An arginine, carried on a strand and accompanied by serine, threonine and several nonpolar loop residues, is the most distinctive feature of the site considered here. It belongs to a PEP-CTERM protein-sorting domain-containing protein from unclassified Roseateles, and the sequence shown may be a single domain of that protein.

Target sequence: MRLTPQQLPALITLLALLAAPSAHAADATYTDEASFLAGAGSTAMESFEGAAARARALAPISTPLLTLSTTVAPIGLQTGTDSPETGFGATAVDGSHYVSVYLPNLPQGTLRFDLAAPSTAFGFYLTDVGETPGQILLRTNSGAFASDVVVASFPPLLGNGSVRFVGLTQTQAFSRVFLTVQGVDEAYGLDKVYVSAVPEPAPAALFGLGLAALWARRRR

Starting design, a 63-residue minibinder: RKKYDAENMSKEEFKKLAEEYQKYVRAFEGDGDYDPKKTSEDKPQQAFDMAIALNEYKKLKAQ

The two are predicted to dock like this:
């Protein structure tokens, strides 16, 4: 044994730190992508580029990372901007595809994200928000933000085509997020959605564990 | 196709419609087993039609 008695606890602590991914984020909200990513740890991002463009409708939009549903606001997958279908100023933030949300003369509508896996982080871009005074509200289905939290507030007027990041991290994992956006005349865009990356055993590690199990059985 | 007539809606009809809409909203936003894919295909459209009618009723009565 090359380690001293004092070095063994330090080595175990270091190995535990290396073996334990950052599983817990703080309970916090963000209006800046860089700060969100620093707080969120490892993330996966939904760009909507793999989904076919779709006119606005009330049917859900499903991706490998999430399913997006709506109470009353029709949602579409768009590649264009500055049209009656998309509104004026909504746009993609990453690639060419984005979610367009249509809200003329409706009561406050809520979007629901059902995540494919539990997450401790949820962040995204909104475009064309803040044309009128209003707030962006998020709520998770569990933990510190299980009630609506204001993640951003708009000044009285913003120009068309505004781009804004919002997000939250939460110590307790959640599987569902609700979004309410105020301060929109007709439509807004949503794109570049981050969730926690799913820790999965590396394929090599699973293969290695299988080989070890077979070797153990062979020795018998 | 219009399923509700806000101009001819009575106050009692408004209250009943508002209660039904709120049941849908609570189910959608609740911490429970609501699943849009398992709900009737007409449910999101019905909720949309209710929301429009309720909003129009409020606008008409505010005048």
């Amino acid at each position: 044994m090359r380690l001293t008695p004092q070095q063994l606890p330090a080595l175990i602590t270091l190995l535990a730190l290396l073996a334990a991914p950052s599983a817990h984020a703080a309970d916090a909200t963000y209006t800046d992508e860089a700060s969100f990513l620093a707080g969120a740890g490892s993330t996966a991002m939904e760009s909507f580029e793999g989904a076919a463009a779709r006119a606005r409708a009330l049917a859900p939009i499903s991706t490998p990372l999430l399913t997006l549903s709506t109470t009353v606001a029709p949602i579409g997958l768009q590649t264009g901007t500055d049209s009656p279908e998309t509104g004026f100023g909504a746009t993609a933030v990453d690639g060419s595809h984005y979610v367009s949300v249509y809200l003329p003369n409706l009561p406050q509508g809520t979007l629901r994200f059902d995540l494919a896996a539990p997450s401790t982080a949820f962040g995204f871009y909104l475009t064309d928000v803040g044309e009128t005074p209003g707030q962006i509200l998020l709520r998770t289905n569990s933990g510190a933000f299980a009630s609506d939290v204001v993640v951003a507030s708009f000044p009285p007027l913003l120009g068309n085509g505004s781009v804004r990041f919002v997000g939250l991290t939460q110590t307790q994992a959640f599987s569902r997020v609700f979004l309410t956006v105020q301060g929109v005349d007709e439509a807004y865009g949503l794109d570049k959605v981050y969730v926690s990356a799913v820790p999965e055993p590396a394929p090599a590690a699973l293969f290695g564990l299988g080989l070890a199990a077979l070797w153990a059985r062979r020795r018998r | 196709r219009k399923k509700y007539d806000a101009e001819n809606m009575s106050k009692e009809e408004f209250k009943k419609l508002a209660e039904e809409y709120q049941k849908y909203v609570r189910a959608f936003e609740g911490d429970g087993d609501y699943d849009p894919k398992k709900t009737s295909e007409d449910k999101p459209q019905q909720a949309f039609d209710m929301a429009i009618a309720l909003n129009e009723y409020k606008k008409l009565k505010a005048q």

Every structure and binding outcome below is predicted, and none is measured. Each step alters the parent, the best design so far, and is judged against it. All changes are to the binder, which at the outset has no reliably modelled position on the target.

The first step, Phe28→Gly + Ala47→Leu, is expected to reduce affinity. It removes an aromatic ring from the binder's first helix and adds bulk to the second. Neither design docks convincingly, so contacts cannot explain the difference, and the starting design remains the parent.

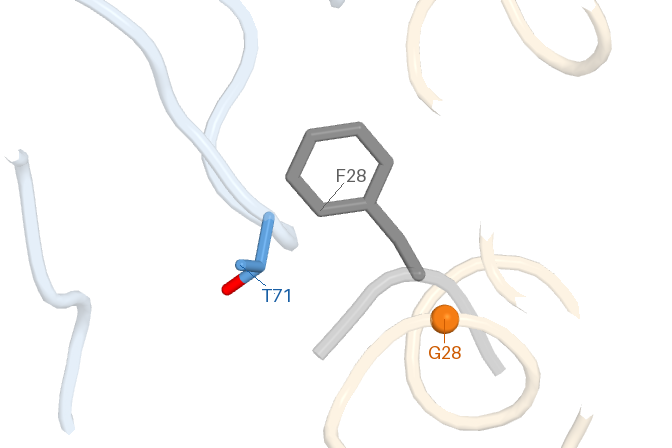
Phe28→Gly with target Thr71, the old binder laid onto the new pose; close-ups show the old side chain in gray, the new in orange and target residues in blue. In every panel, a dashed line is a polar contact in that particular model; a bond that most other predictions lack is treated as absent in the text.

With Lys59→Arg, predicted binding is essentially unchanged. One long, positively charged side chain replaces another in the second helix, and the binder's placement remains uncertain. The change is not kept.

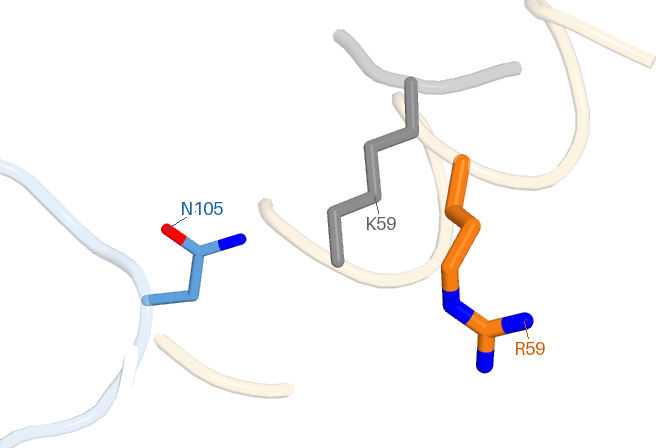
Lys59→Arg, shown with target Asn105.

Ile52→Lys is expected to enhance affinity greatly. The binder now takes up a defined position, in which Lys52, on the second helix, only grazes target Leu106. So slight a contact does not explain the size of the gain. A flexible, charged side chain may suit the edge of this interface better than a branched hydrophobic one, or may disfavor competing arrangements. This design becomes the parent.

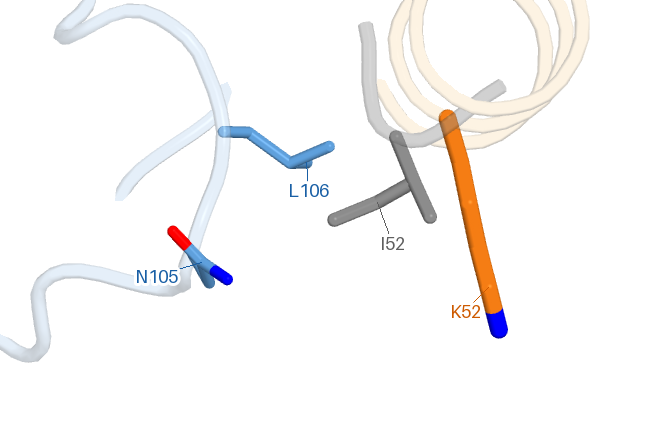
Ile52→Lys, shown with target Asn105 and Leu106.

Gln45→Glu is computed to be strongly unfavorable. In the parent, Gln45 of the second helix rests against target Leu58, whereas the variant has no dependable pose. Glutamate is almost the same shape as glutamine, so the cost may come from placing a charge beside a nonpolar side chain. Gln45 stays.

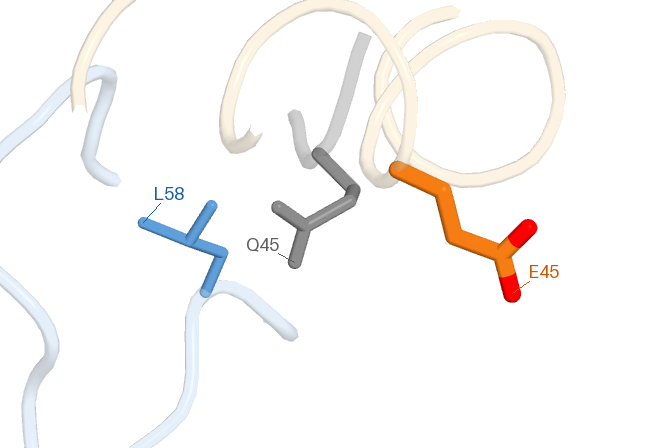
Gln45→Glu, shown with target Leu58.

For Ala27→Glu + Gln45→Leu, predicted binding is sharply reduced. Ala27, in the first helix, lightly touches target Arg112 in the parent, and Gln45 lies on Leu58; after the changes the model cannot place the binder with confidence. An acid near arginine and a leucine near leucine look complementary, but matching chemistry does not ensure a fit. Either change could be responsible, and both are discarded.

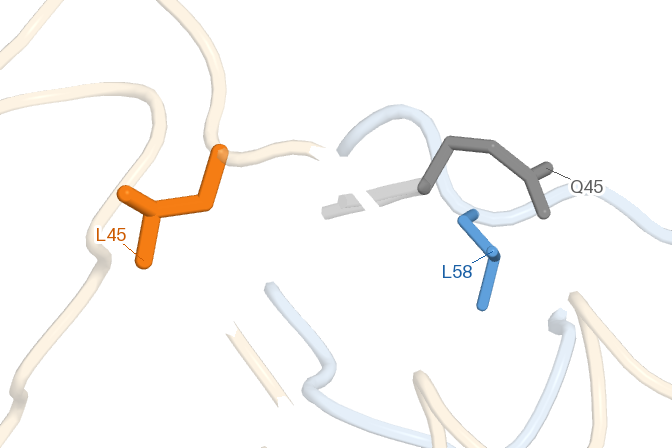
Gln45→Leu with target Leu58, the variant laid onto the earlier design's pose.

The pair Pro44→Arg + Phe48→Tyr is computed to be favorable. Both lie in the second helix. Pro44 contacts target Leu58, and the longer Arg44 reaches Pro60 as well, presumably laying its methylene groups along this nonpolar loop. Tyr48 preserves the ring's packing against target Leu58, Val72 and Leu106 but gives up Pro104, while binder Gln45 leaves Leu58. The gain cannot be assigned to either change alone, and both pass into the new parent.

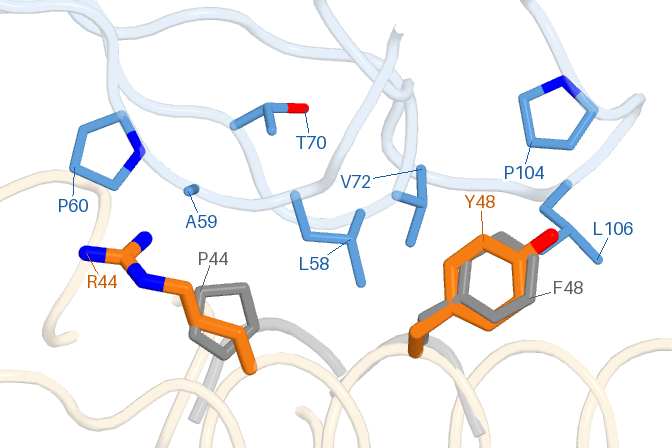
Pro44→Arg + Phe48→Tyr, shown with target residues including Leu58, Pro60, Val72, Pro104 and Leu106.

Phe28→Leu + Pro36→Ala is expected to reduce affinity substantially. In the parent, Phe28 lies across target Ser69, Thr70, Thr71, Thr110, Leu111 and Arg112, with a backbone hydrogen bond to Arg112. Pro36, in the binder's connecting loop, meets target Pro60, Thr67 and Asp114. The variant no longer docks reliably. Losing a broad, flat ring and loosening the loop are both plausible causes, and the parent stands.

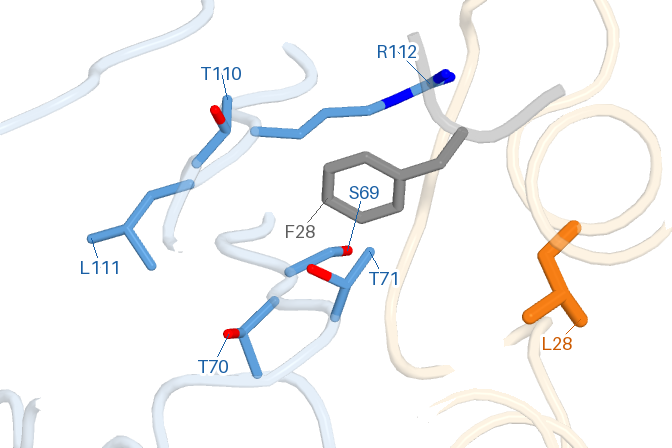
Phe28→Leu with target Ser69 to Thr71 and Thr110 to Arg112, the variant laid onto the earlier design's pose.

Under Arg44→Glu, predicted binding is markedly reduced. Packing on target Leu58 and Pro60 gives way to an uncertain pose. Arg44 forms no salt bridge in the parent, so no specific ion pair is broken. More likely, the shorter glutamate offers less hydrocarbon surface and holds its charge too near the nonpolar loop. Arginine is retained.

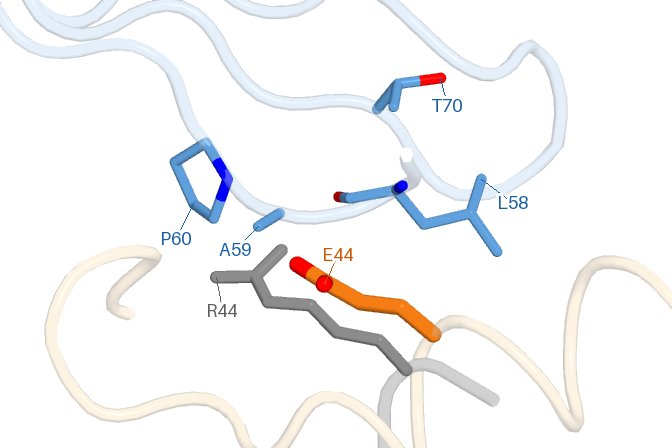
Arg44→Glu, shown with target Leu58, Ala59, Pro60 and Thr70.

Glu29→Ile is computed to be highly unfavorable. Glu29, on the first helix, engages target Arg139 through a salt bridge and a backbone hydrogen bond, and with isoleucine no convincing complex emerges. Isoleucine cannot pair with the arginine's charge, and its branching near the main chain may disturb the backbone interaction too. The change is rejected.

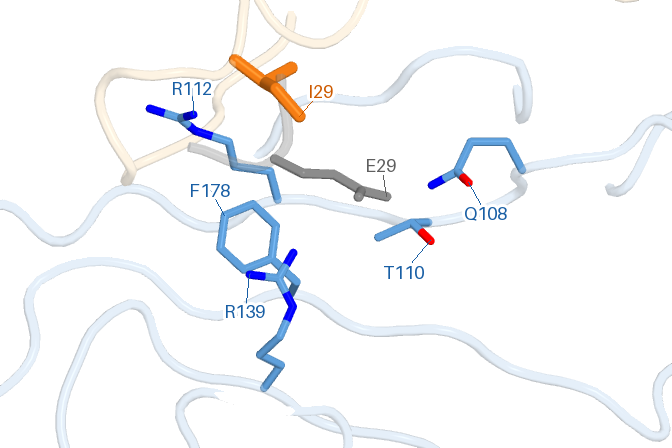
Glu29→Ile with target residues including Arg112, Arg139 and Phe178, the variant laid onto the earlier design's pose.

With Phe28→Met + Pro36→Phe, predicted binding is greatly reduced. The binder loses its defined position, and with it the contacts of Phe28 around target Thr71 and Arg112 and of Pro36 around Thr67. Flexible methionine may be a poor substitute for a rigid ring, and phenylalanine may crowd the loop, but the effects cannot be separated. Neither change is carried forward.

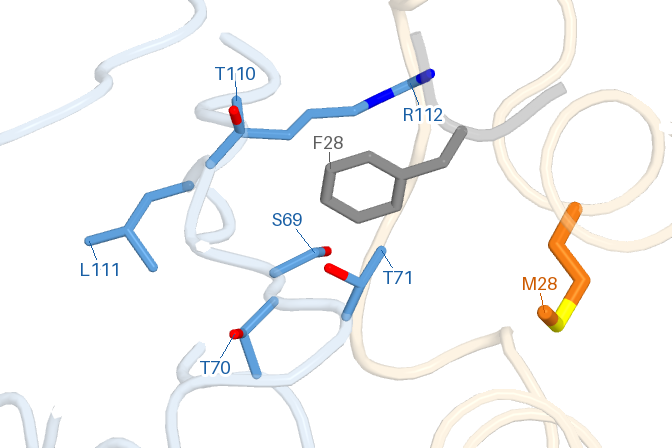
Phe28→Met with target Ser69 to Thr71 and Thr110 to Arg112, the variant laid onto the earlier design's pose.

Phe28→Ile, made alone, is expected to reduce affinity severely. The binder adopts a different pose, in which Ile28 touches target Val72 in place of the broad surface covered by phenylalanine, and the hydrogen bond to Arg112 is absent. This step isolates position 28 and suggests that hydrophobicity is not enough: the ring's size and flatness appear to set how the binder sits. The parent keeps Phe28.

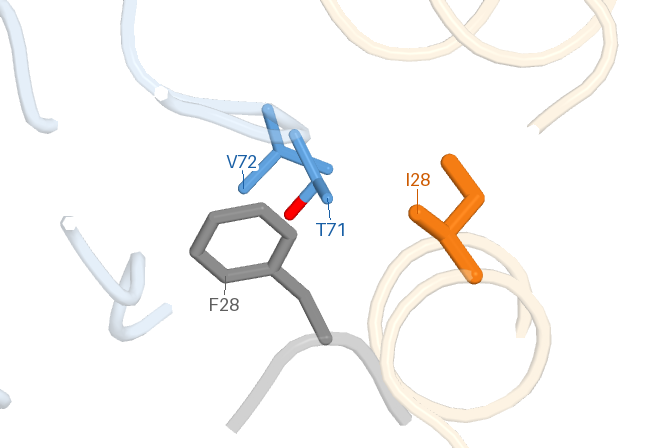
Phe28→Ile with target Thr71 and Val72, the old binder laid onto the new pose.

Arg44→Phe is computed to be very unfavorable. A ring might seem suited to target Leu58 and Pro60, on which the arginine rests, yet the variant cannot be placed with any certainty. The position may need a slender chain that can follow the loop and leave a polar tip in solvent. The parent is unchanged.

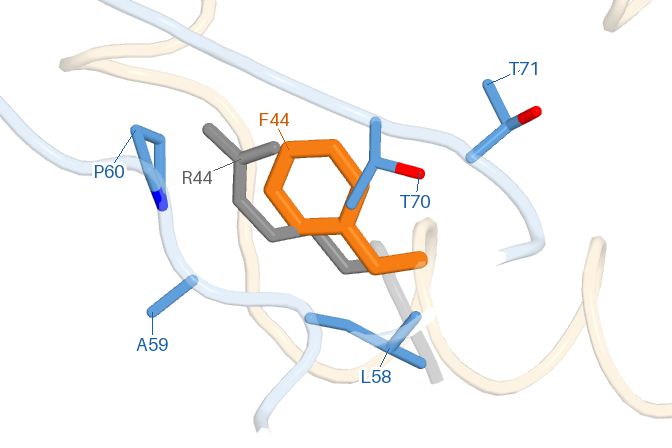
Arg44→Phe, shown with target Leu58 to Pro60, Thr70 and Thr71.

For Tyr21→Trp + Lys43→Glu, predicted binding is improved. Tyr21, in the first helix, only brushes target Thr71 and Val72, whereas the larger tryptophan packs against Val72. Position 43, in the second helix, makes no persistent contact as either residue. Elsewhere, binder Arg44 gains target Ala59, and binder Tyr34 loses target Ser69. Better coverage of the valine is an attractive explanation, although an indirect effect of the charge reversal cannot be excluded. Both changes enter the parent.

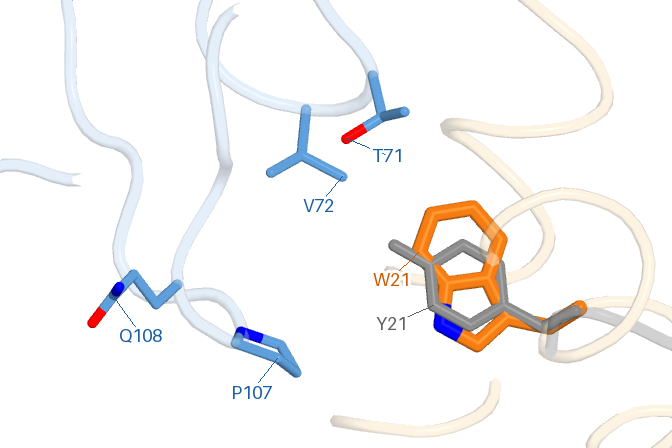
Tyr21→Trp, shown with target Thr71, Val72, Pro107 and Gln108.

Phe28→Leu + Lys52→Glu is expected to reduce affinity by a wide margin. The parent's ring packing from target Ser69 across to Arg112 and its light lysine contact with Leu106 are replaced by an unresolved pose. Removing the ring could be sufficient, given the result with isoleucine, so this says little about glutamate at position 52. The pair is set aside.

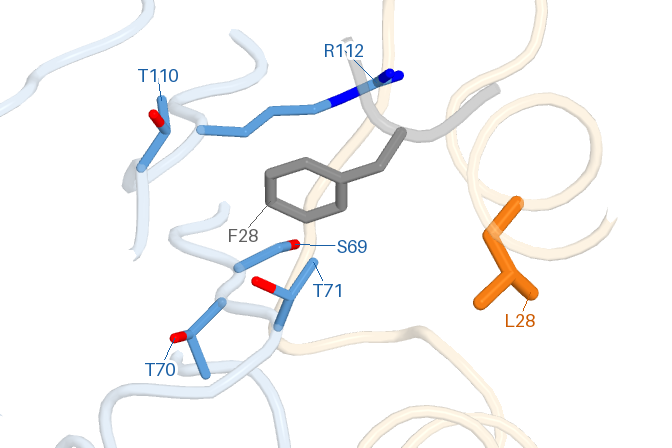
Phe28→Leu with target Ser69 to Thr71, Thr110 and Arg112, the variant laid onto the earlier design's pose.

With Arg44→Ile, predicted binding is reduced. The binder still docks, but where arginine spans target Leu58, Ala59 and Pro60, isoleucine reaches only Leu58. A compact aliphatic residue thus seems better tolerated than glutamate or phenylalanine, while lacking the length to cover the loop. Arg44 remains in the parent.

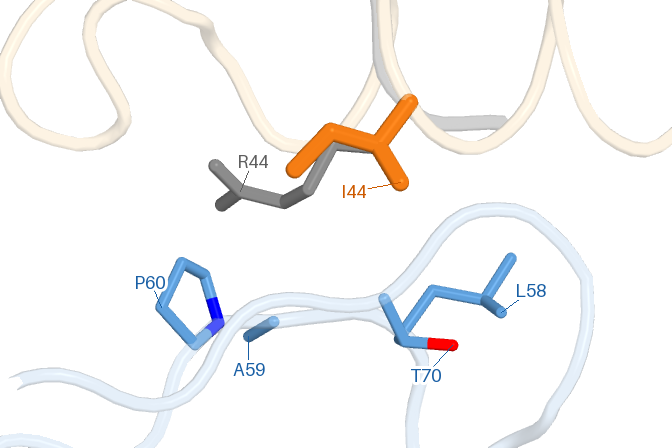
Arg44→Ile, shown with target Leu58, Ala59, Pro60 and Thr70.

Phe28→Ile + Arg44→Trp is computed to be strongly unfavorable. No trustworthy pose survives the replacement of both the ring beside target Arg112 and the chain along Leu58 to Pro60. Tryptophan may share the difficulty of phenylalanine at position 44, but Ile28 is already damaging alone, so its share is unknown. The variant is not adopted.

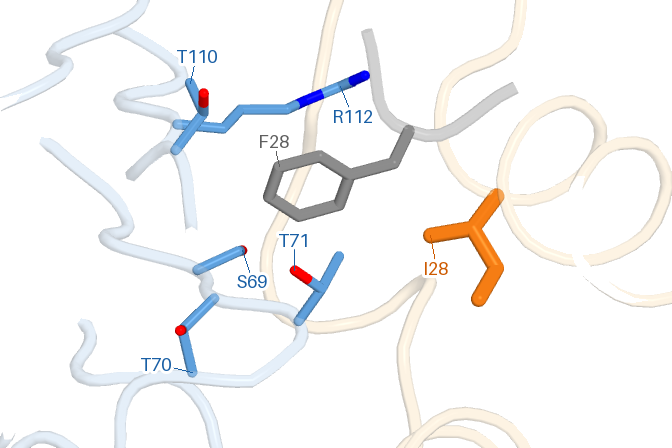
Phe28→Ile with target Ser69 to Thr71, Thr110 and Arg112, the variant laid onto the earlier design's pose.

The best design overall carries Tyr21→Trp + Lys43→Glu + Pro44→Arg + Phe48→Tyr + Ile52→Lys. Its predicted binding is greatly improved over the start, and its interface is modelled with confidence.

Final design: RKKYDAENMSKEEFKKLAEEWQKYVRAFEGDGDYDPKKTSEDERQQAYDMAKALNEYKKLKAQ

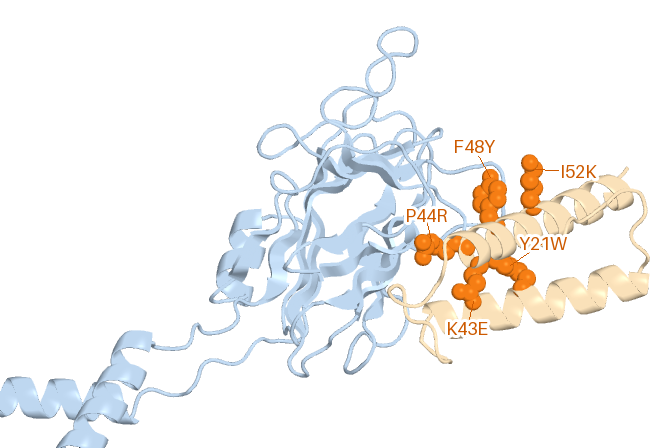
The whole final complex, with the target in pale blue, the binder in pale orange and the side chains that differ from the start as orange spheres.

Against this target, the predictions favor a binder whose first helix presents phenylalanine at position 28, lying over target Ser69 to Thr71, Thr110 and Arg112. Glutamate is preferred to isoleucine beside it at 29, near target Arg139, although the final model shows only their backbone hydrogen bond. Binder Trp21 and Tyr24 extend the aromatic surface to target Val72 and Thr71, respectively, while Tyr34 and Pro36 in the loop meet Arg112 and Thr67.

On the second helix, the predictions favor a long, flexible arginine at 44 along target Leu58 to Pro60, and lysine over isoleucine at 52. An aromatic ring at 48 sits among target Leu58, Val72 and Leu106, and binder Asn55 hydrogen bonds to the backbone of Asn105 while packing on Leu106 and Pro107. The individual contributions of positions 21, 24, 34, 36, 48 and 55 are not isolated. The computed outcomes argue against nonaromatic residues at 28, against acidic, aromatic or short branched residues at 44, and against glutamate at 45 where it faces target Leu58.